The target is the DUF7659 family protein from Tenacibaculum maritimum.

Target sequence: MDLKKITYQQFKSIANEKYNSINIHFAFNEEQYKNILEKLEVKKGEESDKICKVGGGIMLKTEVHLLGKYYKWFNEQVDSLMKRDSYVYQMFYYEFSNHEAQISGDYEEVAKEFVSDLEDPRINKIYQKAKTNHWLFCIKNDQF

Starting minibinder sequence: MSKEVEKAIKEFVEKAAKKYGLSEKEAEKLKKDVEKMYKRLAAFHGPLLAIAGLFTLQEFLEKR

Co-folded model of the target and the binder:
């Protein structure tokens, strides 16, 4: 993966592919739980030996480390990517479109879902540029 | 963040601070870093996966 050139959308695609390969499932009733055990090929009586619950997620004990590896990888990549101004710009612009921020005008509320440091001068400058360009694009193209 | 997520982060930070002898300042920075990591994952994949990921941090801490 070329961190110097990868776009926000390309990273989302890669991250989703990696997440989709993780065999974690969530059950909210007994029927769903039984279906998950069948998918994991866990027989009745084997649950305590083979199953781990991780924050409500159901996984094979032998595979819990894969979720941890993904979590570490994801945050390390985002830390690196957020250092590139073009990536941060792409993130804001994409998510303004994805959340249709121009309709409500709640650009700041959308941005705060994706950064904890919106008041940082560097981040805020990029945010303002993406907001302005997205708003102008929406006006030009009647995206209301 | 839910109260459950806030509690999980607090417990992780307290365990790490005790294990590694973190100052109050270092523990607060760790808490902010963990909250940031949670928000990123929740924004991409939703809160359920993000919560599950938090619990894997405790496993990493215990295995060191």
């Amino acid at each position: 993966m070329d961190l110097k050139k990868i776009t926000y959308q390309q990273f989302k695609s890669i991250a989703n592919e990696k997440y989709n390969s993780i065999n974690i499932h969530f059950a909210f009733n007994e029927e769903q739980y039984k279906n998950i055990l069948e998918k994991l090929e866990v027989k009745k009586g084997e649950e305590s030996d083979k199953i781990c619950k991780v924050g409500g997620g159901i996984m094979l004990k032998t595979e819990v480390h894969l979720l941890g590896k993904y979590y570490k990888w994801f945050n390390e990549q985002v830390d690196s990517l957020m250092k590139r101004d073009s990536y941060v710009y792409q993130m804001f612009y994409y998510e303004f479109s994805n959340h249709e921020a121009q309709i409500s005008g709640d650009y700041e509320e959308v941005a705060k879902e994706f950064v904890s440091d919106l008041e940082d001068p560097r981040i805020n400058k990029i945010y303002q540029k993406a907001k302005t360009n997205h708003w102008l694009f929406c006006i030009k193209n009647d995206q209301f | 963040m839910s109260k459950e997520v806030e509690k999980a982060i607090k417990e992780f930070v307290e365990k790490a601070a005790k294990k590694y002898g973190l100052s109050e300042k270092e523990a607060e920075k760790l808490k902010k870093d963990v909250e940031k990591m949670y928000k990123r994952l929740a924004a991409f994949h939703g809160p359920l996966l993000a919560i599950a990921g938090l619990f894997t941090l405790q496993e990493f801490l215990e295995k060191r």

All structures and binding outcomes described here are computed, not measured.

## Step 1: R40F+L48Y

R40F+L48Y ranks far worse than the starting design, which remains the template, the best design so far. Binder Arg40 originally forms a salt bridge with target Asp79, and binder Leu48 rests on target Phe26. The variant cannot be placed reliably, so loss of the charge pair is only a possible cause.

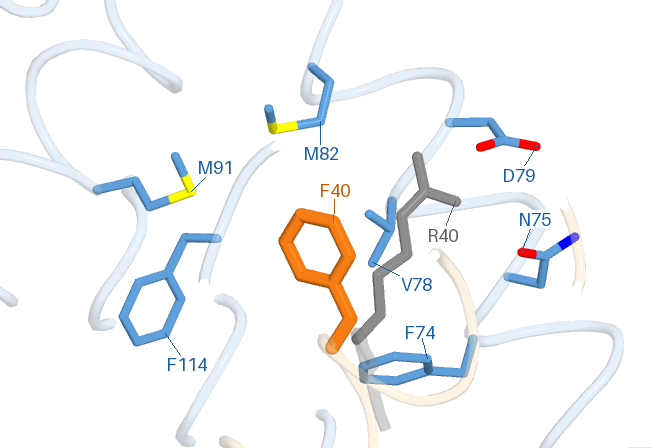
R40F, with the old side chain in gray, the new one in orange, and target residues including Val78 and Asp79 in blue. Here and below, any dashes link polar atoms that lie close in one sampled model; the text goes by what most predictions agree on, which may be fewer bonds.

## Step 2: K36H+F60P

K36H+F60P underperforms in silico. Binder His36 gains contact with target Val115 and Ser116, but binder Met37 leaves target Tyr71. Position 60 had little contact to lose, so any cost of the proline may come from disturbing the binder's third helix.

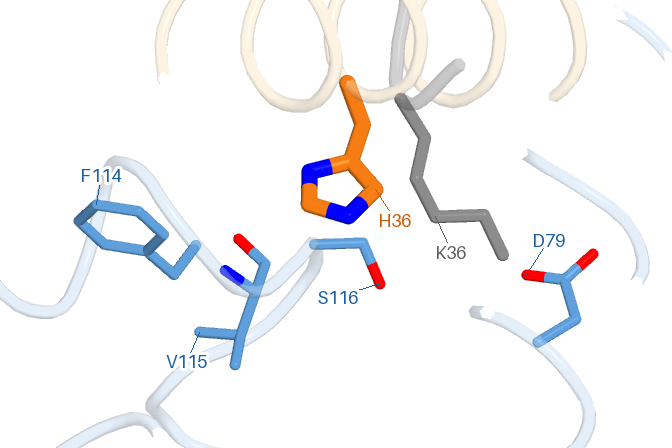
K36H with target Asp79, Val115 and Ser116.

## Step 3: L41I+F55L

L41I+F55L ranks about level with the template and is not kept. Binder Ile41 meets target Tyr71 and Phe74 as leucine did, while binder Leu55 only grazes target Val54 and Gly55. These conservative hydrophobic replacements appear to be tolerated together.

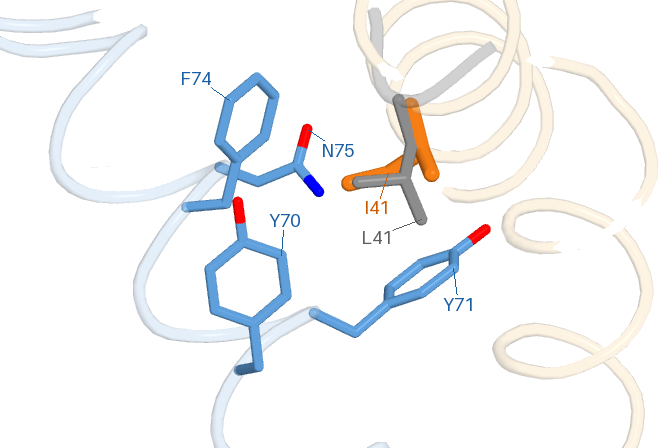
L41I with target Tyr71 and Phe74.

## Step 4: M37F+G53K

With M37F+G53K, the design ranks far worse, and its binding mode is uncertain. In the template, binder Met37 and Gly53 both lie near target Tyr71. A rigid ring and a long, charged side chain may crowd that area, though their effects cannot be separated.

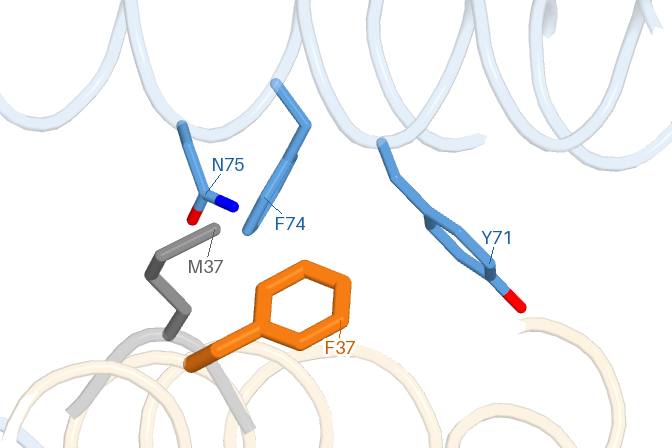
M37F with target Tyr71, Phe74 and Asn75.

## Step 5: L49F+F60E

L49F+F60E is expected to be a stronger binder and becomes the template. Binder Leu49 touched only target Tyr19, whereas the new ring also reaches target Ile22, Ile24, Leu67 and Tyr70. Binder Glu60 makes no lasting contact. Better filling of this hydrophobic pocket is the likelier explanation, although neither replacement is tested alone.

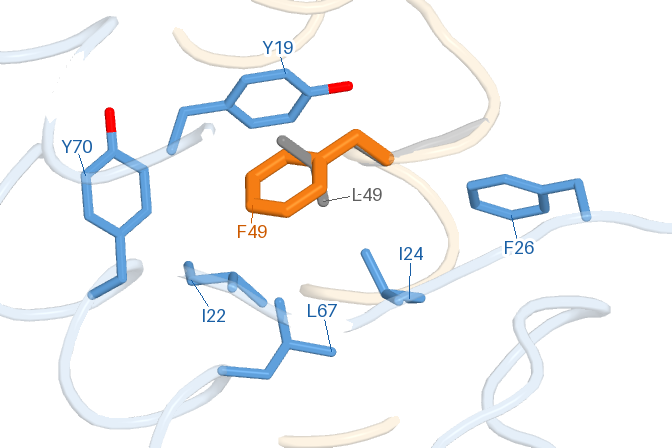
L49F with target Tyr19, Ile22, Ile24, Leu67 and Tyr70.

## Step 6: F44R+L48K

F44R+L48K leaves the ranking essentially unchanged, and the template stands. Binder Arg44 loses the ring's contacts with target Phe11 and Ala15 and sits near the like charge of target Lys12, perhaps offset by a hydrogen bond to target Tyr8. Binder Lys48 still lies against target Phe26 and Phe28, presumably through its aliphatic stem.

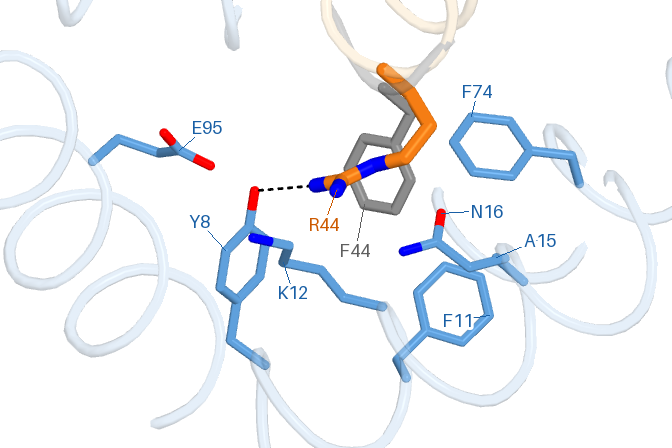
F44R with target Tyr8, Lys12 and Phe74.

## Step 7: V34Q+A52K

V34Q+A52K underperforms heavily in silico and yields no dependable model of the complex. Binder Ala52 sits against target Val54, where lysine may not fit. Binder Val34 has no regular target contact, so glutamine there could instead unsettle the binder's own fold.

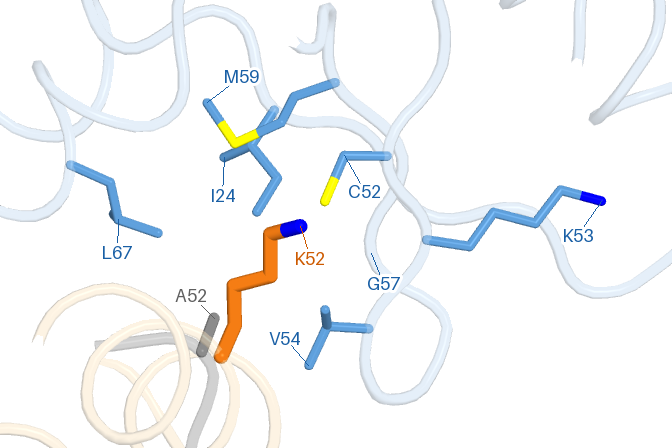
A52K with target Ile24, Lys53, Val54 and Leu67.

## Step 8: F55Y+T56L

F55Y+T56L outperforms the template in silico and is carried forward. Binder Tyr55 stays on target Val54 and Gly55. Binder Thr56 touched target Leu67, and the longer, nonpolar leucine adds target Tyr71, which also gains hydrogen bonds to the binder backbone at Phe49 and Gly53. These gains may outweigh the contacts lost by binder Met37 and Leu57 with that tyrosine, and by binder Phe49 with target Ile22.

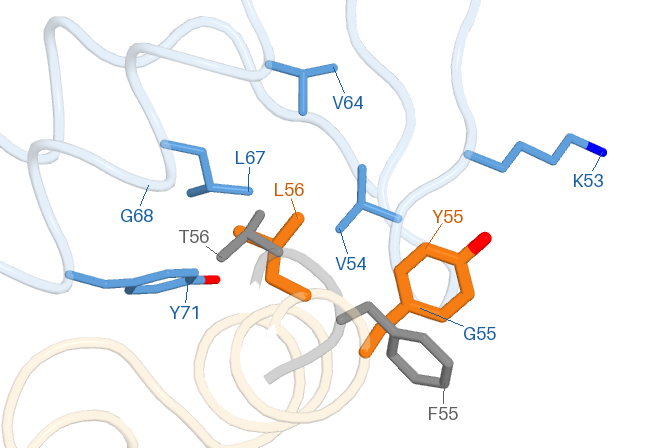
F55Y+T56L with target Val54, Gly55, Leu67 and Tyr71.

## Step 9: L48S+F49L

L48S+F49L is expected to be a weaker binder. Binder Ser48 keeps target Phe26 but loses Phe28, and binder Leu49 no longer reaches target Leu67 or Tyr70. Both side chains shrink, which suggests that less hydrophobic surface is buried.

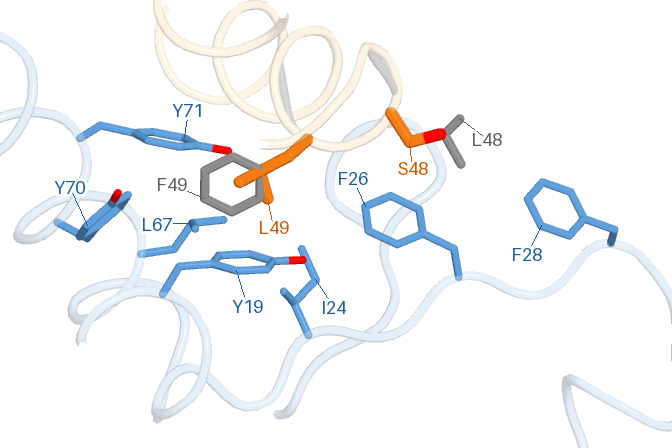
L48S+F49L with target Phe26, Phe28, Leu67 and Tyr70.

## Step 10: L41N+F49L

The L41N+F49L variant ranks far worse. Binder Leu49 gives up the same contacts as in step 9, while binder Asn41 remains against target Tyr71 and Phe74. The larger drop here may reflect the cost of burying a polar amide between aromatic rings.

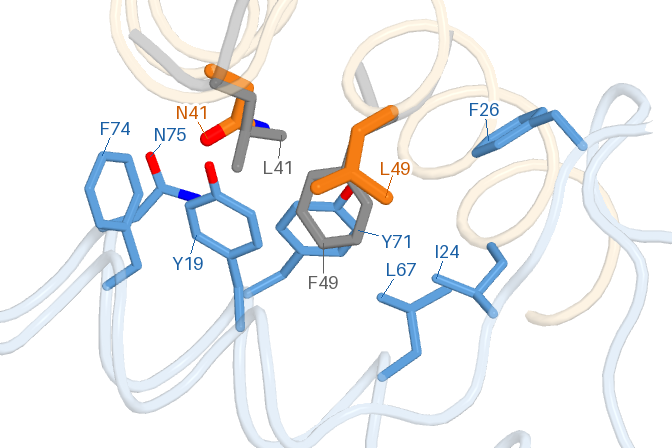
L41N+F49L with target Tyr19, Ile24, Tyr71 and Phe74.

## Step 11: F49Y+L56D

A much weaker binder is expected from F49Y+L56D. No trustworthy arrangement on the target emerges, but the template suggests two liabilities: a hydroxyl in the pocket holding binder Phe49, and a negative charge where binder Leu56 covers target Leu67 and Tyr71.

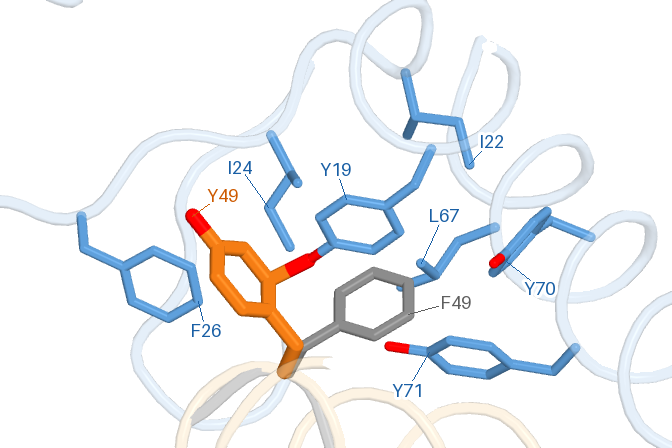
F49Y with target Tyr19, Ile24, Leu67 and Tyr70.

## Step 12: H45W+A52I

H45W+A52I ranks far below the template, with its position on the target unresolved. Binder His45 fits among target Ala15, Asn16 and Tyr19 and hydrogen-bonds to target Tyr70. Tryptophan may be too bulky there, as may isoleucine where binder Ala52 meets target Val54.

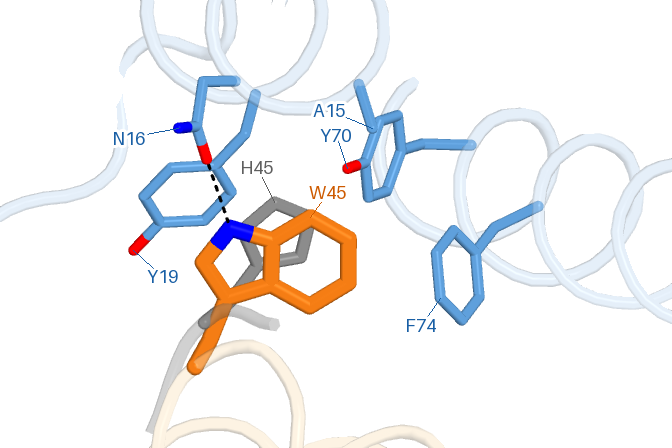
H45W with target Ala15, Asn16, Tyr19 and Tyr70.

## Step 13: H45F+Y55I

In silico, H45F+Y55I underperforms by a wide margin and gives no convincing complex. Phenylalanine cannot reproduce the hydrogen bond from binder His45 to target Tyr70. Because an aliphatic residue at binder position 55 is tolerated in step 3, losing histidine is the more plausible cause.

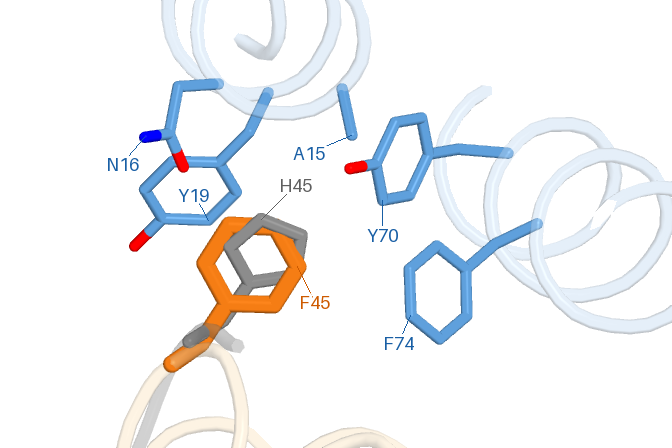
H45F with target Asn16, Tyr19 and Tyr70.

## Step 14: R40Y+L56G

R40Y+L56G ranks worse. Binder Tyr40 lies against target Phe74, Val78 and Phe114, but lacks arginine's hydrogen bond to target Asn75 and salt bridge to Asp79. Binder Gly56 gives up nearly all of leucine's packing. New contacts from binder Lys36 and Lys39 apparently do not compensate.

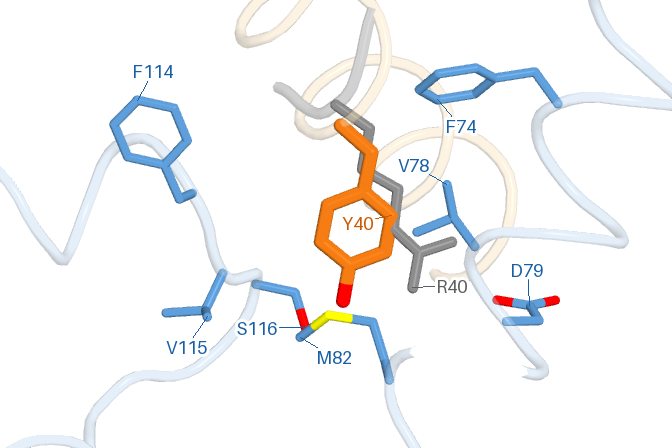
R40Y with target Phe74, Val78, Asp79 and Phe114.

## Step 15: L41V+F49Y

L41V+F49Y is expected to bind much more weakly. Binder Tyr49 picks up target Phe26 but stops packing against target Leu67, Tyr70 and Tyr71, as though the hydroxyl displaces the ring. Binder Val41 keeps leucine's partners, yet its shorter, less helix-friendly side chain may also contribute.

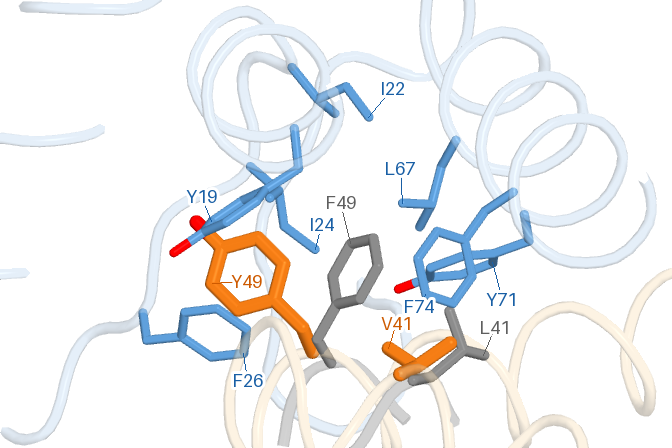
L41V+F49Y with target Phe26, Leu67, Tyr71 and Phe74.

## Step 16: F44H+G53V

F44H+G53V ranks far better and becomes the template. Binder His44 keeps target Tyr8 and Phe74, trading Phe11, Lys12 and Ala15 for Phe114. Binder Val53 puts a side chain against target Tyr71, and binder Met37 returns to that ring, while binder Phe49 leaves it and both backbone hydrogen bonds from step 8 disappear. Binder Lys36 and Lys39 also engage target Ser116 and Val115, respectively. Improved nonpolar packing around target Tyr71 may account for much of the gain.

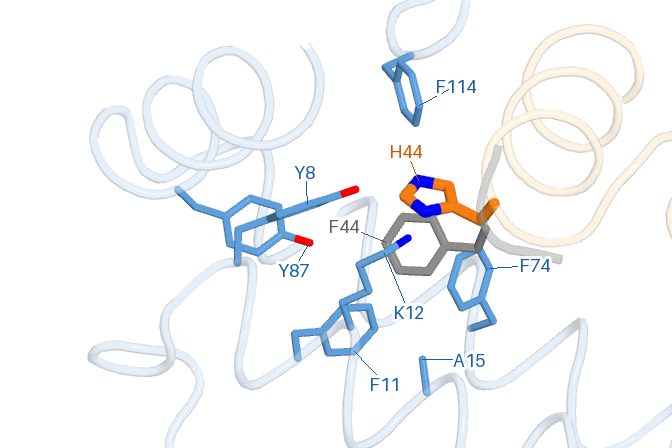
F44H with target Tyr8, Phe74 and Phe114.

## Step 17: R40H+F49L

R40H+F49L strongly underperforms the new template in silico, and no reliable binding geometry is found. Histidine, shorter and mostly neutral, is unlikely to preserve the bonds from binder Arg40 to target Asn75 and Asp79. Binder Leu49 probably underfills its pocket, as before.

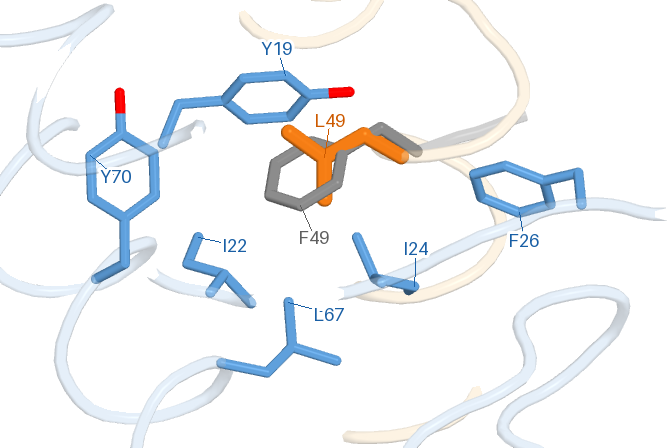
F49L, laid onto the earlier design's pose, with target Tyr19, Ile24, Leu67 and Tyr70.

## Step 18: R40P+L48M

With R40P+L48M, the ranking is far worse. Binder Pro40 still touches target Phe74 and Val78 but forms no bonds to Asn75 or Asp79. Nearby, binder Lys36 loses its salt bridge and binder Met37 its packing, consistent with proline distorting the second helix. Binder Met48 also loses target Phe28.

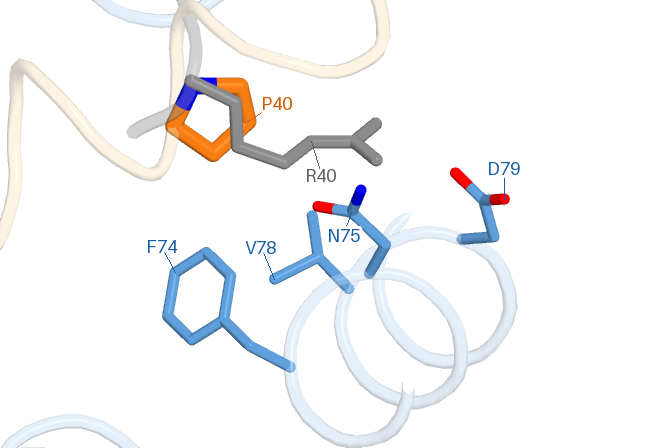
R40P with target Phe74, Asn75, Val78 and Asp79.

## Step 19: H44F+L48E

H44F+L48E roughly matches the template in silico and is not adopted. Binder Phe44 recovers its original contacts, and binder Glu48 stays against target Phe26 and Phe28. Restoring phenylalanine at little apparent cost points to binder Val53 as the main contributor in step 16, although the accompanying replacement leaves this uncertain.

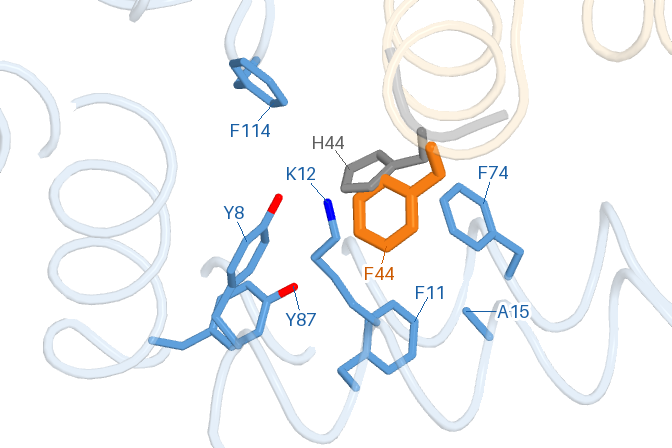
H44F with target Tyr8, Phe11, Lys12 and Phe74.

## The resulting design

The best design is that of step 16, which carries F44H+L49F+G53V+F55Y+T56L+F60E. It ranks far better than the start, and its interface is predicted with confidence.

Final sequence: MSKEVEKAIKEFVEKAAKKYGLSEKEAEKLKKDVEKMYKRLAAHHGPLFAIAVLYLLQEELEKR

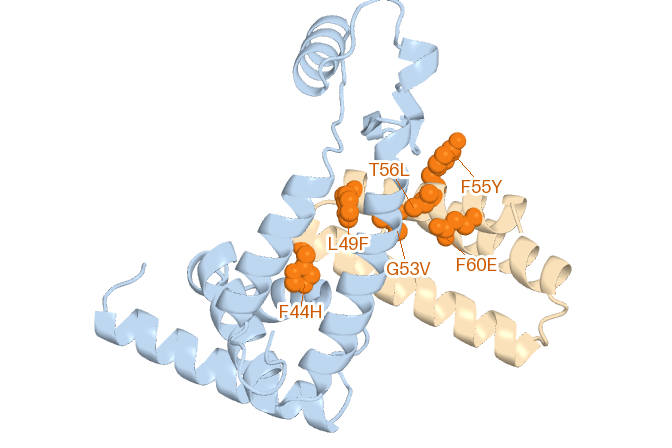
The final complex, with the target in pale blue, the binder in pale orange, and side chains that differ from the start as orange spheres.

Because replacements come in pairs, preferences at single positions are inferred. On the binder's third helix, the predictions favor phenylalanine at 49, filling the pocket of target Tyr19, Ile22, Ile24, Leu67 and Tyr70, with valine at 53 and leucine at 56 against target Tyr71. On the second helix, they favor arginine at 40 for target Asn75 and Asp79, leucine or isoleucine at 41 for target Tyr71 and Phe74, and histidine at 45 to hydrogen-bond with target Tyr70. Binder positions 44, 48 and 55 appear more permissive.

The predictions disfavor binders with leucine or tyrosine at 49, asparagine or valine at 41, aspartate or glycine at 56, lysine at 53, a bulky residue in place of Ala52, or proline within these helices. Overall, they favor closely fitted nonpolar side chains on the target's aromatic surface, with the polar bonds of binder Arg40 and His45 left intact.